# Mutations in an antibody Fv modelled against a SUKH-1 protein

Target, an SMI1/KNR4 family (SUKH-1) sequence from Pseudomonadota: MEYHLTEGQLNGPAEVSAVDGLSTHLGVALPDSYIEFLKKHDGGEGFIRDSYIVFWKAEEIIDFNREYEVETYAPGIFLFASDGGGEGYGFDTEDAALPIVRIPFIGVERKYAISVASDIPDLFARLADRNEWPE

Starting Fv: VH: EVQLVQSGAEVKKPGSSVKVSCKASGGSFRRSLISWVRQAPGQGLEWMGGILLLIGTTNYAQKFQGRVTITADESTSTAYMELSSLRSEDTAVYYCARLINDPDEREISWGQGTLVTVSS VL: NFMLTQPHSVSESPGKTVTISCTRSSGNIGSNDVYWYQQRPGSAPTTVIYRDDKRPSGVPDRFSGSIDSSSNSASLTISGLKTEDEADYYCQSIEFEDFILVFGGGTKLTVL

This is the structural model for those sequences.
Amino acid sequence: MEYHLTEGQLNGPAEVSAVDGLSTHLGVALPDSYIEFLKKHDGGEGFIRDSYIVFWKAEEIIDFNREYEVETYAPGIFLFASDGGGEGYGFDTEDAALPIVRIPFIGVERKYAISVASDIPDLFARLADRNEWPE
Amino acid sequence: EVQLVQSGAEVKKPGSSVKVSCKASGGSFRRSLISWVRQAPGQGLEWMGGILLLIGTTNYAQKFQGRVTITADESTSTAYMELSSLRSEDTAVYYCARLINDPDEREISWGQGTLVTVSS
Amino acid sequence: NFMLTQPHSVSESPGKTVTISCTRSSGNIGSNDVYWYQQRPGSAPTTVIYRDDKRPSGVPDRFSGSIDSSSNSASLTISGLKTEDEADYYCQSIEFEDFILVFGGGTKLTVL
């Protein structure tokens, strides 16, 4: 899968040890599509059509989730990106399919999480066509 | 104990700039939303913008876009608001307000306010 | 974008109960946390209700907040009114996506 951002860019590949560290820390397997994404791009930021996104570097993700105490306040959510504004994207690890949710940074609670995509390729597709974006 | 202490009152001429500081103590500065809100004499509360510190993003009310800049210095736990091209209608009390994104403490605390008077 | 509308003023006698409404123009009032602030003349606002119905430490339990989905509104209720409750009261909600603080226009409470 080739990924592209405008008015910004995706970084080069993540270190293998950083990717392995994420899977070990989480205690569940990361989605294959996200592992493949990280092996090509250790984060980056820019636009998918009209939607801004900031993918975090693999080595920063664990510390971000720890500092916001995400497991305490939104159990099972694992954040990996932001919209460049007040909302983040994460995997919902309480669902075996590991869907992508959007959750506000100010209200980091499962009750405010909205399912937005099934995987990384689907996230790119849905951000490119906001007609299917849940509100 | 969460406290926000702002810089002192200022008198400014039209066309100049003002920079108000807001020093936070207590709680996690990095997990804070710091917002700036002003109140002109006899008027209500008007949101100017904010900074979401952990993510490092800012947003501004459209009315102030291009004239306001909000920054923060984590080493001193201090947020700043700078308003440029001042006009007489910018005379107001400027407040910082802090929300710590912690479910047990997801309150908003207010600074004491900074009076900025714009007069010739 | 949504707006919050409050009555301009309310008044009531000491010992009585007053309710201040806060009506949201679009979207659901329950989709975002609602805050209530008290502001006495010459002073900064202080929080009396956060996250719809919670009281900060030190706020008396005669202050209560509620949400009414059918009228798309929040309410601040103050029972056992005291003269020191005379102040301006603001509701506020957070628009999450852009972290905008949306304020109501304020309500002047007079205790007669």

The site centres on a largely hydrophobic stretch of the target, Pro104 to Val108. Around it lie the helical aromatics Phe64, Tyr68, Tyr73 and Tyr112, a loop containing Gly84 to Gly86, and several acidic residues.

Numbering is sequential along each chain. Binder residues are marked VH or VL, and all others belong to the target. Each mutant is built on and compared with the baseline, the best design so far. All structures and binding effects described here are computed, not measured.

## VH leucine 52 to phenylalanine, VL phenylalanine 99 to valine

VH Leu52 in CDR-H2 rests against Ile106, and VL Phe99 in CDR-L3 covers Gly86. The mutant is expected to reduce affinity. VH Phe52 adds contact with Phe105, but VL Val99 hardly reaches Gly86. Glycine leaves its backbone exposed, and a flat ring may cover it better than a short, branched side chain.

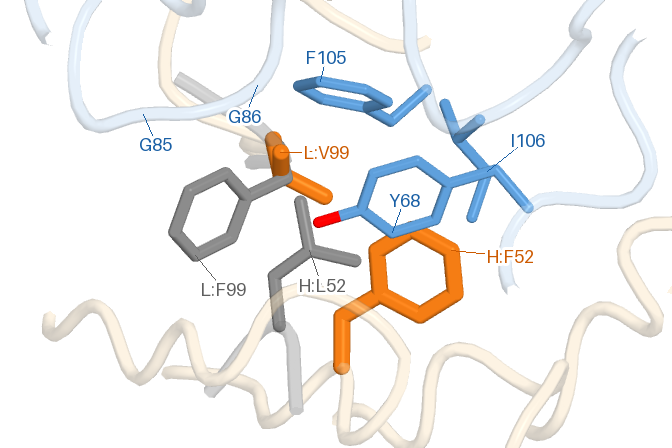
VH leucine 52 to phenylalanine and VL phenylalanine 99 to valine, with old side chains gray, new ones orange, and target residues including Gly86, Phe105 and Ile106 blue. These views use one predicted model apiece and draw its polar contacts as dashes; the discussion ignores those that don't recur across predictions.

## VH arginine 31 to tyrosine, VH isoleucine 55 to valine

VH Arg31 in CDR-H1 touches Glu67 and forms a salt bridge with Glu69, while VH Ile55 in CDR-H2 meets Phe64, Tyr68 and Phe105. Predicted affinity is lower. The tyrosine keeps only Glu67, the valine keeps only Phe105, and VH Arg30 loses its salt bridge to Glu67. Lost charge pairing and packing probably outweigh a new hydrogen bond from VH Thr57 to the Gly84 backbone.

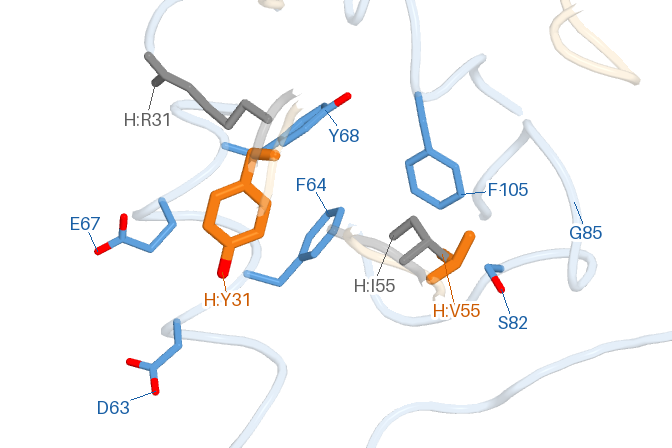
VH arginine 31 to tyrosine and VH isoleucine 55 to valine, with Phe64, Glu67, Tyr68 and Phe105.

## VL aspartate 33 to arginine, VL phenylalanine 96 to isoleucine

VL Asp33 in CDR-L1 hydrogen-bonds to Tyr112, and VL Phe96 in CDR-L3 lies against Pro104 and Tyr112. These mutations are expected to hurt greatly. Both positions lose Tyr112, and the arginine sits near Lys111, so charge repulsion may compound the loss.

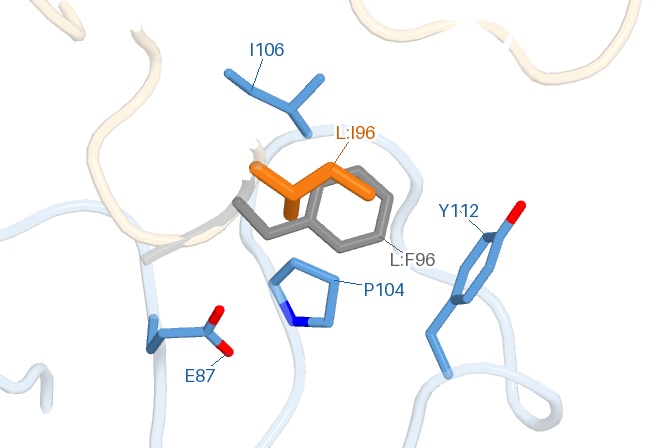
VL phenylalanine 96 to isoleucine, with Pro104 and Tyr112.

## VL aspartate 33 to glutamate, VL glutamate 97 to lysine

VL Asp33 bonds to Tyr112, while VL Glu97 in CDR-L3 makes a backbone hydrogen bond with Gly86 and lies near the like-charged Asp83. Predicted affinity is higher, and both mutations enter the baseline. VL Lys97 keeps the backbone bond, forms a salt bridge with Asp83 and touches Glu87. VL Glu33 retains its bond to Tyr112 and adds packing there, although it approaches Glu109. Turning repulsion into attraction at Asp83 is a plausible contribution, but neither mutation is tested alone.

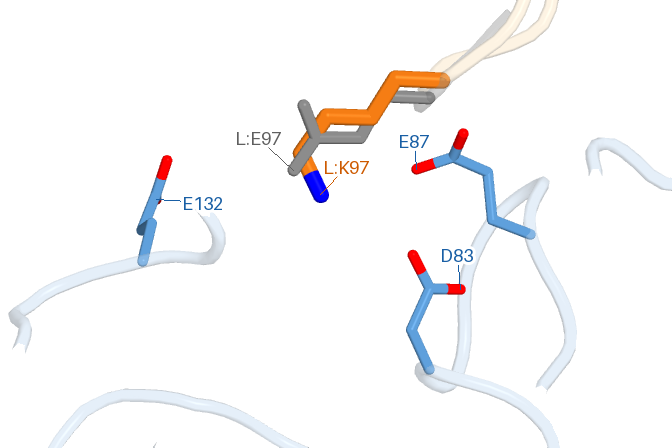
VL glutamate 97 to lysine, with Asp83 and Glu87.

## VH proline 103 to isoleucine, VL phenylalanine 99 to histidine

In this baseline, VH Pro103 in CDR-H3 contacts Tyr73 and Glu109, and VL Phe99 still covers Gly86. The pair is expected to hurt. The isoleucine only grazes Tyr73, and the more polar histidine finds no lasting partner, suggesting a looser fit in both loops.

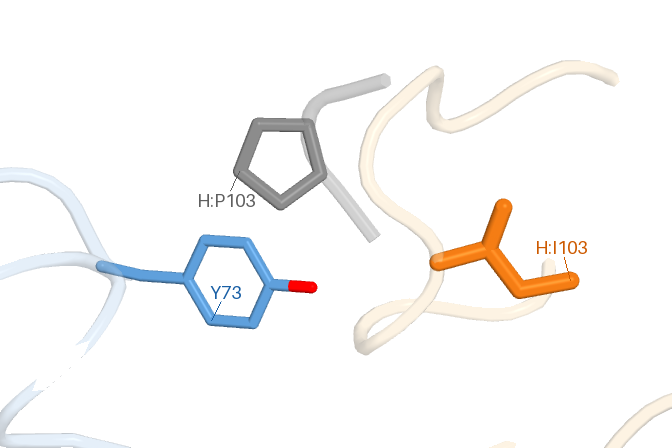
VH proline 103 to isoleucine beside Tyr73, with the old binder superimposed on the new pose.

## VH isoleucine 55 to leucine, VH proline 103 to glycine

VH Ile55 now meets Phe64 and Phe105, and VH Pro103 meets Tyr73 and Glu109. Predicted affinity is essentially unchanged, and the baseline stays. The leucine adds Tyr68, whereas the glycine gives up nearly all contact. A gain and a loss may be cancelling.

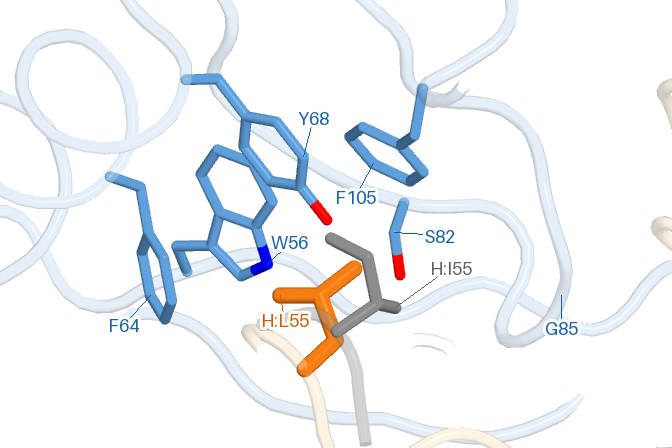
VH isoleucine 55 to leucine, with Phe64, Tyr68 and Phe105.

## VL asparagine 32 to serine, VL phenylalanine 96 to tryptophan

VL Asn32 in CDR-L1 has no consistent partner, while VL Phe96 contacts Pro104, Ile106 and Tyr112. The mutant is expected to enhance affinity and becomes the baseline. Tryptophan keeps those contacts and extends to Glu87 and Gly107, while the serine brushes Tyr112. In CDR-H3, VH Asn101 shifts its hydrogen bond from the backbone of Phe105 to that of Tyr68. The larger ring probably fills this surface better, though the serine may also contribute.

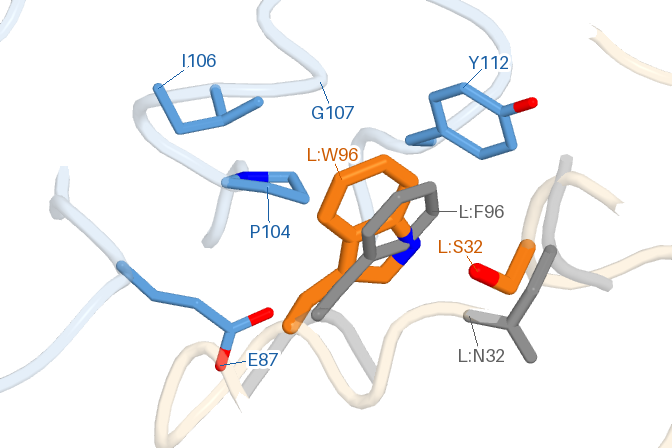
VL phenylalanine 96 to tryptophan and VL asparagine 32 to serine, with Glu87, Pro104, Gly107 and Tyr112.

## VH asparagine 101 to arginine, VL tryptophan 96 to phenylalanine

VH Asn101 nestles among Tyr68, Tyr73, Ile106 and Val108, and VL Trp96 spans Glu87, Pro104, Ile106, Gly107 and Tyr112. Predicted affinity is lower. Arginine preserves the bond to the Tyr68 backbone but loses Tyr73 and Val108, and phenylalanine falls short of Glu87. Either loss could be responsible.

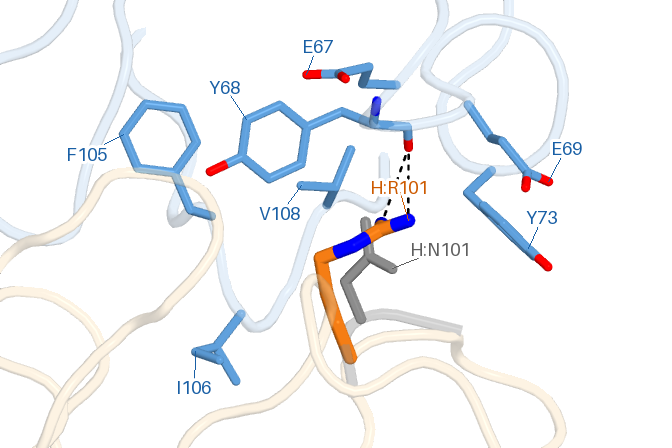
VH asparagine 101 to arginine, with Tyr68, Tyr73 and Val108.

## VL arginine 51 to aspartate, VL tryptophan 96 to lysine

VL Arg51 in CDR-L2 pairs with Glu109 despite nearby Lys111, and VL Trp96 covers the patch around Pro104. Replacing both is expected to reduce affinity. The aspartate faces Glu109 with a like charge. The lysine bonds to the Ile106 backbone but loses Glu87, Gly107 and Tyr112. One new hydrogen bond seems insufficient to offset repulsion and lost packing.

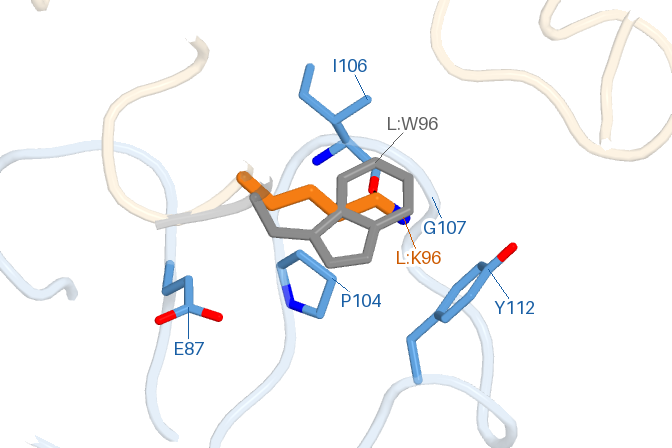
VL tryptophan 96 to lysine, with Pro104, Ile106 and Tyr112.

## VH proline 103 to glycine, VL serine 32 to asparagine

VH Pro103 leans on Tyr73 and Glu109, and VL Ser32 lightly touches Tyr112. This combination is expected to hurt. Glycine scarcely reaches Tyr73, the restored asparagine has no stable contact, and VH Asn101 switches back to the Phe105 backbone. The same glycine is tolerated alongside VH Leu55, so that leucine may compensate for it, or the serine may matter more than its slight contact suggests.

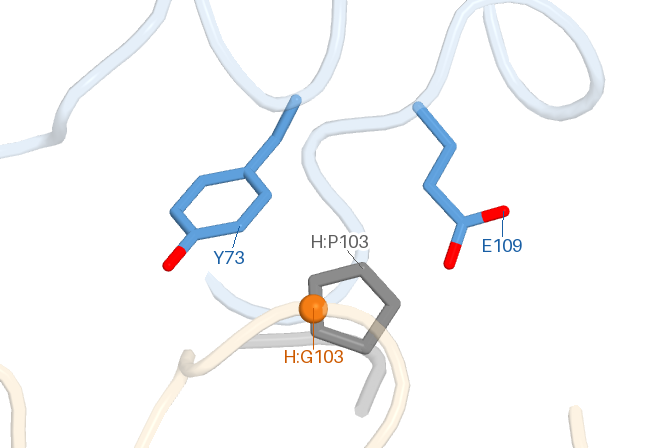
VH proline 103 to glycine, with Tyr73 and Glu109.

## VH aspartate 102 to tryptophan, VL tryptophan 96 to asparagine

VH Asp102 in CDR-H3 touches and hydrogen-bonds to Tyr73, while VL Trp96 reaches from Glu87 to Tyr112. The mutant has lower predicted affinity. VH Trp102 merely skims Glu69 and Tyr73, and VL Asn96 keeps only Glu87 and Pro104. The added bulk apparently replaces neither the hydrogen bond nor the ring lost from VL.

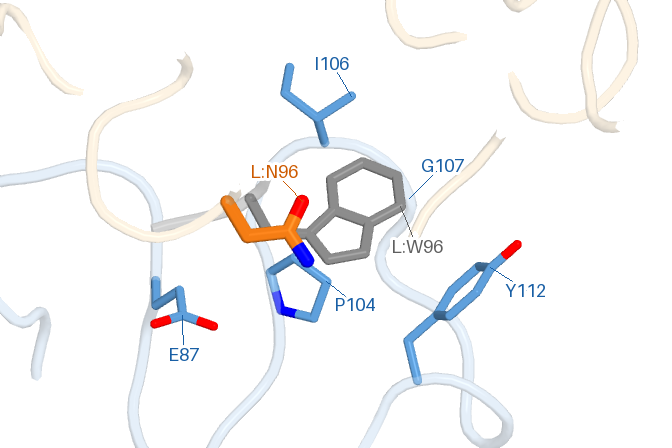
VL tryptophan 96 to asparagine, with Glu87, Pro104 and Tyr112.

## VH asparagine 101 to methionine, VH arginine 106 to methionine

VH Asn101 bonds to the Tyr68 backbone. VH Arg106, also in CDR-H3, lies along Ile106, bonds to its backbone and forms a salt bridge with Glu109. Predicted affinity is much lower. Both methionines touch Ile106, and VH Met101 also meets Tyr68, but the hydrogen bonds and salt bridge vanish. Even this hydrophobic region appears to need polar partners for its exposed backbone.

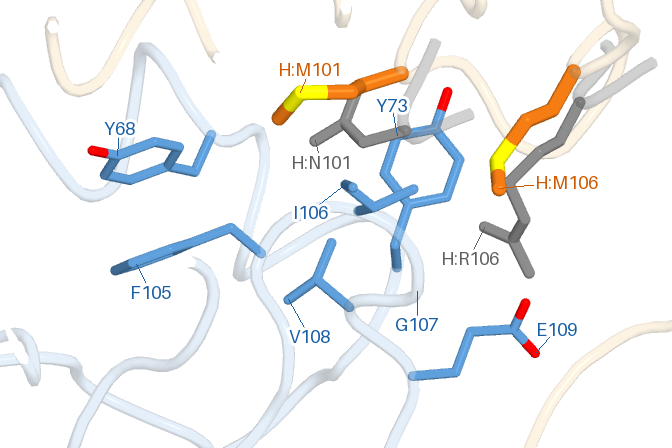
VH asparagine 101 and VH arginine 106 each to methionine, with Tyr68, Ile106 and Glu109.

## VH arginine 106 to tyrosine, VL lysine 97 to asparagine

VH Arg106 pairs with Glu109, and VL Lys97 with Asp83. These mutations are expected to reduce affinity sharply. The tyrosine makes only glancing contact with Ile106, Val108 and Glu109. The asparagine keeps the Gly86 backbone bond and hydrogen-bonds to Asp83. Removing both positive charges from acidic partners is the likely cost.

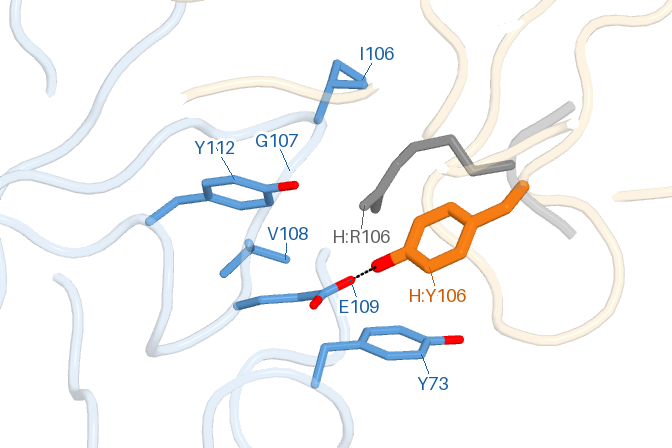
VH arginine 106 to tyrosine, with Ile106, Val108 and Glu109.

## VH leucine 54 to tyrosine, VH proline 103 to leucine

VH Leu54 in CDR-H2 sits against Glu67 and Tyr68, and VH Pro103 against Tyr73 and Glu109. The pair is expected to hurt. Tyrosine adds Phe64, but VH Leu103 loses Glu109, and VH Asn101 slips away from Tyr73 and Val108. Proline restricts the backbone, so replacing it may unsettle CDR-H3.

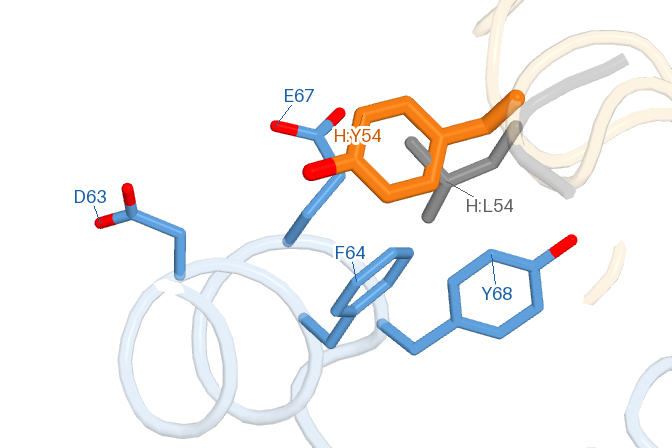
VH leucine 54 to tyrosine, with Phe64, Glu67 and Tyr68.

## VH leucine 33 to lysine, VL arginine 51 to threonine

VH Leu33 in CDR-H1 contacts Ile106, and VL Arg51 forms a salt bridge with Glu109. Predicted affinity is far lower. The lysine still touches Ile106, while the threonine has no lasting contact. Placing a charge against a hydrophobic side chain probably carries a desolvation cost, on top of the lost salt bridge.

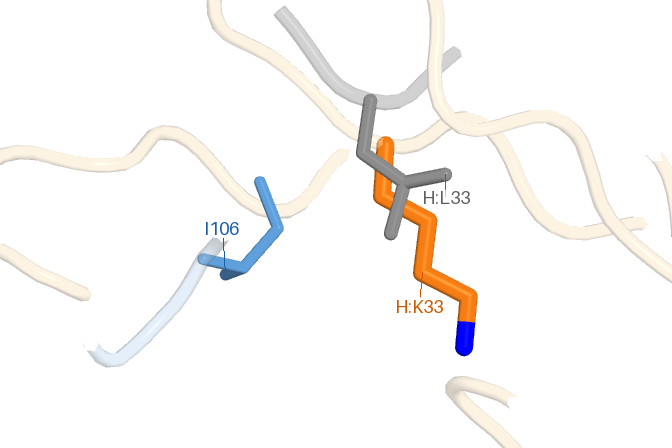
VH leucine 33 to lysine, with Ile106.

## VH proline 103 to threonine, VL glycine 30 to tyrosine

VH Pro103 contacts Tyr73 and Glu109, and VL Gly30 in CDR-L1 just grazes Tyr112. The mutant is expected to reduce affinity. Threonine trades the proline's packing for a backbone hydrogen bond to Tyr73, and the new tyrosine gains no firmer contact. VH Asn101 loses its hold on Tyr68, again suggesting a disturbed loop.

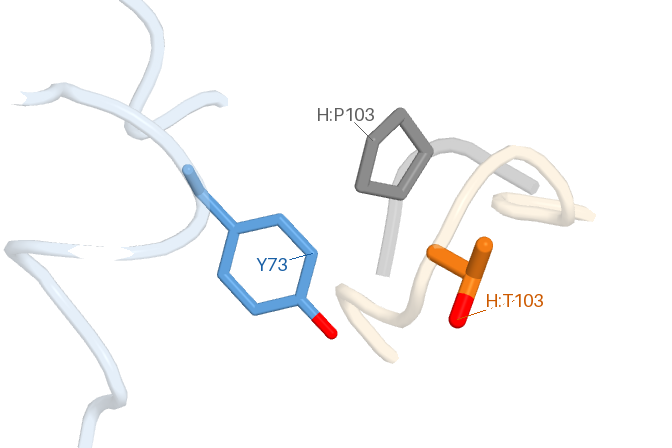
VH proline 103 to threonine beside Tyr73, with the old binder superimposed on the new pose.

## VH asparagine 101 to tyrosine, VH proline 103 to tryptophan

VH Asn101 bonds to the Tyr68 backbone, and VH Pro103 touches Tyr73 and Glu109. Together the mutations are expected to hurt severely. Tryptophan retains the proline's partners, but tyrosine loses the hydrogen bond along with Tyr73 and Val108. VH Arg106 also loses its bond to Ile106. Two bulky rings may distort the loop and displace its polar groups.

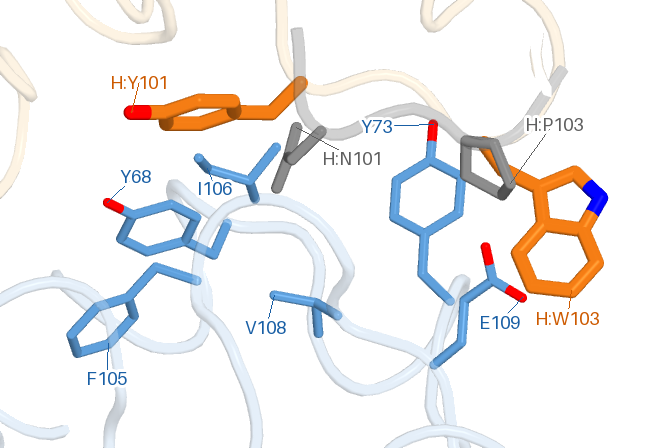
VH asparagine 101 to tyrosine and VH proline 103 to tryptophan, with Tyr68, Tyr73 and Glu109.

## The resulting Fv and what the target favors

The best design carries four VL mutations: asparagine 32 to serine, aspartate 33 to glutamate, phenylalanine 96 to tryptophan and glutamate 97 to lysine. Its predicted affinity is much higher than that of the starting Fv, and its interface is modelled with confidence.

Final Fv: VH: EVQLVQSGAEVKKPGSSVKVSCKASGGSFRRSLISWVRQAPGQGLEWMGGILLLIGTTNYAQKFQGRVTITADESTSTAYMELSSLRSEDTAVYYCARLINDPDEREISWGQGTLVTVSS VL: NFMLTQPHSVSESPGKTVTISCTRSSGNIGSSEVYWYQQRPGSAPTTVIYRDDKRPSGVPDRFSGSIDSSSNSASLTISGLKTEDEADYYCQSIEWKDFILVFGGGTKLTVL

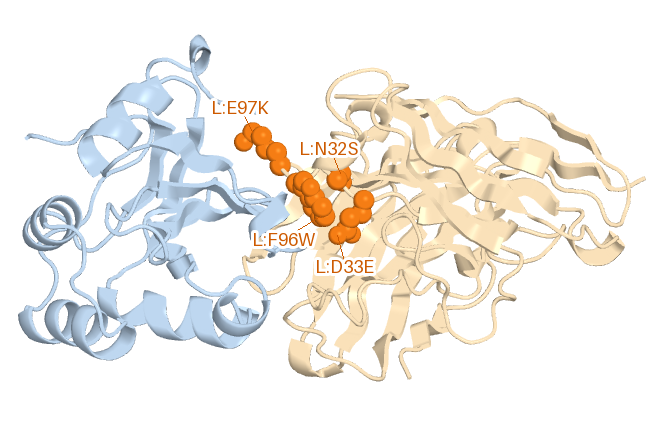
The final complex, with the target pale blue, the binder pale orange and the mutated side chains as orange spheres.

Because mutations come in pairs, preferences at single positions are inferences. The predictions favor positive side chains facing the target's acids: VH Arg30 at Glu67, VH Arg31 at Glu69, VL Lys97 at Asp83, and both VH Arg106 and VL Arg51 at Glu109.

At the centre they favor hydrophobic cover, with VH Leu33 on Ile106, isoleucine or perhaps leucine at VH 55 against Phe64 and Phe105, and the broad ring of VL Trp96 across Pro104 and Tyr112. VL Phe99 suits the glycine loop, and an acidic residue at VL 33 provides a hydrogen bond to Tyr112. In CDR-H3, the compact VH Asn101, VH Asp102 and VH Pro103 combine hydrogen bonding with a close fit around Tyr68 and Tyr73.

The predictions argue against removing salt bridges, putting a charge at VH 33, shrinking the CDR-L3 rings, or exchanging the polar residues of CDR-H3 for hydrophobic bulk.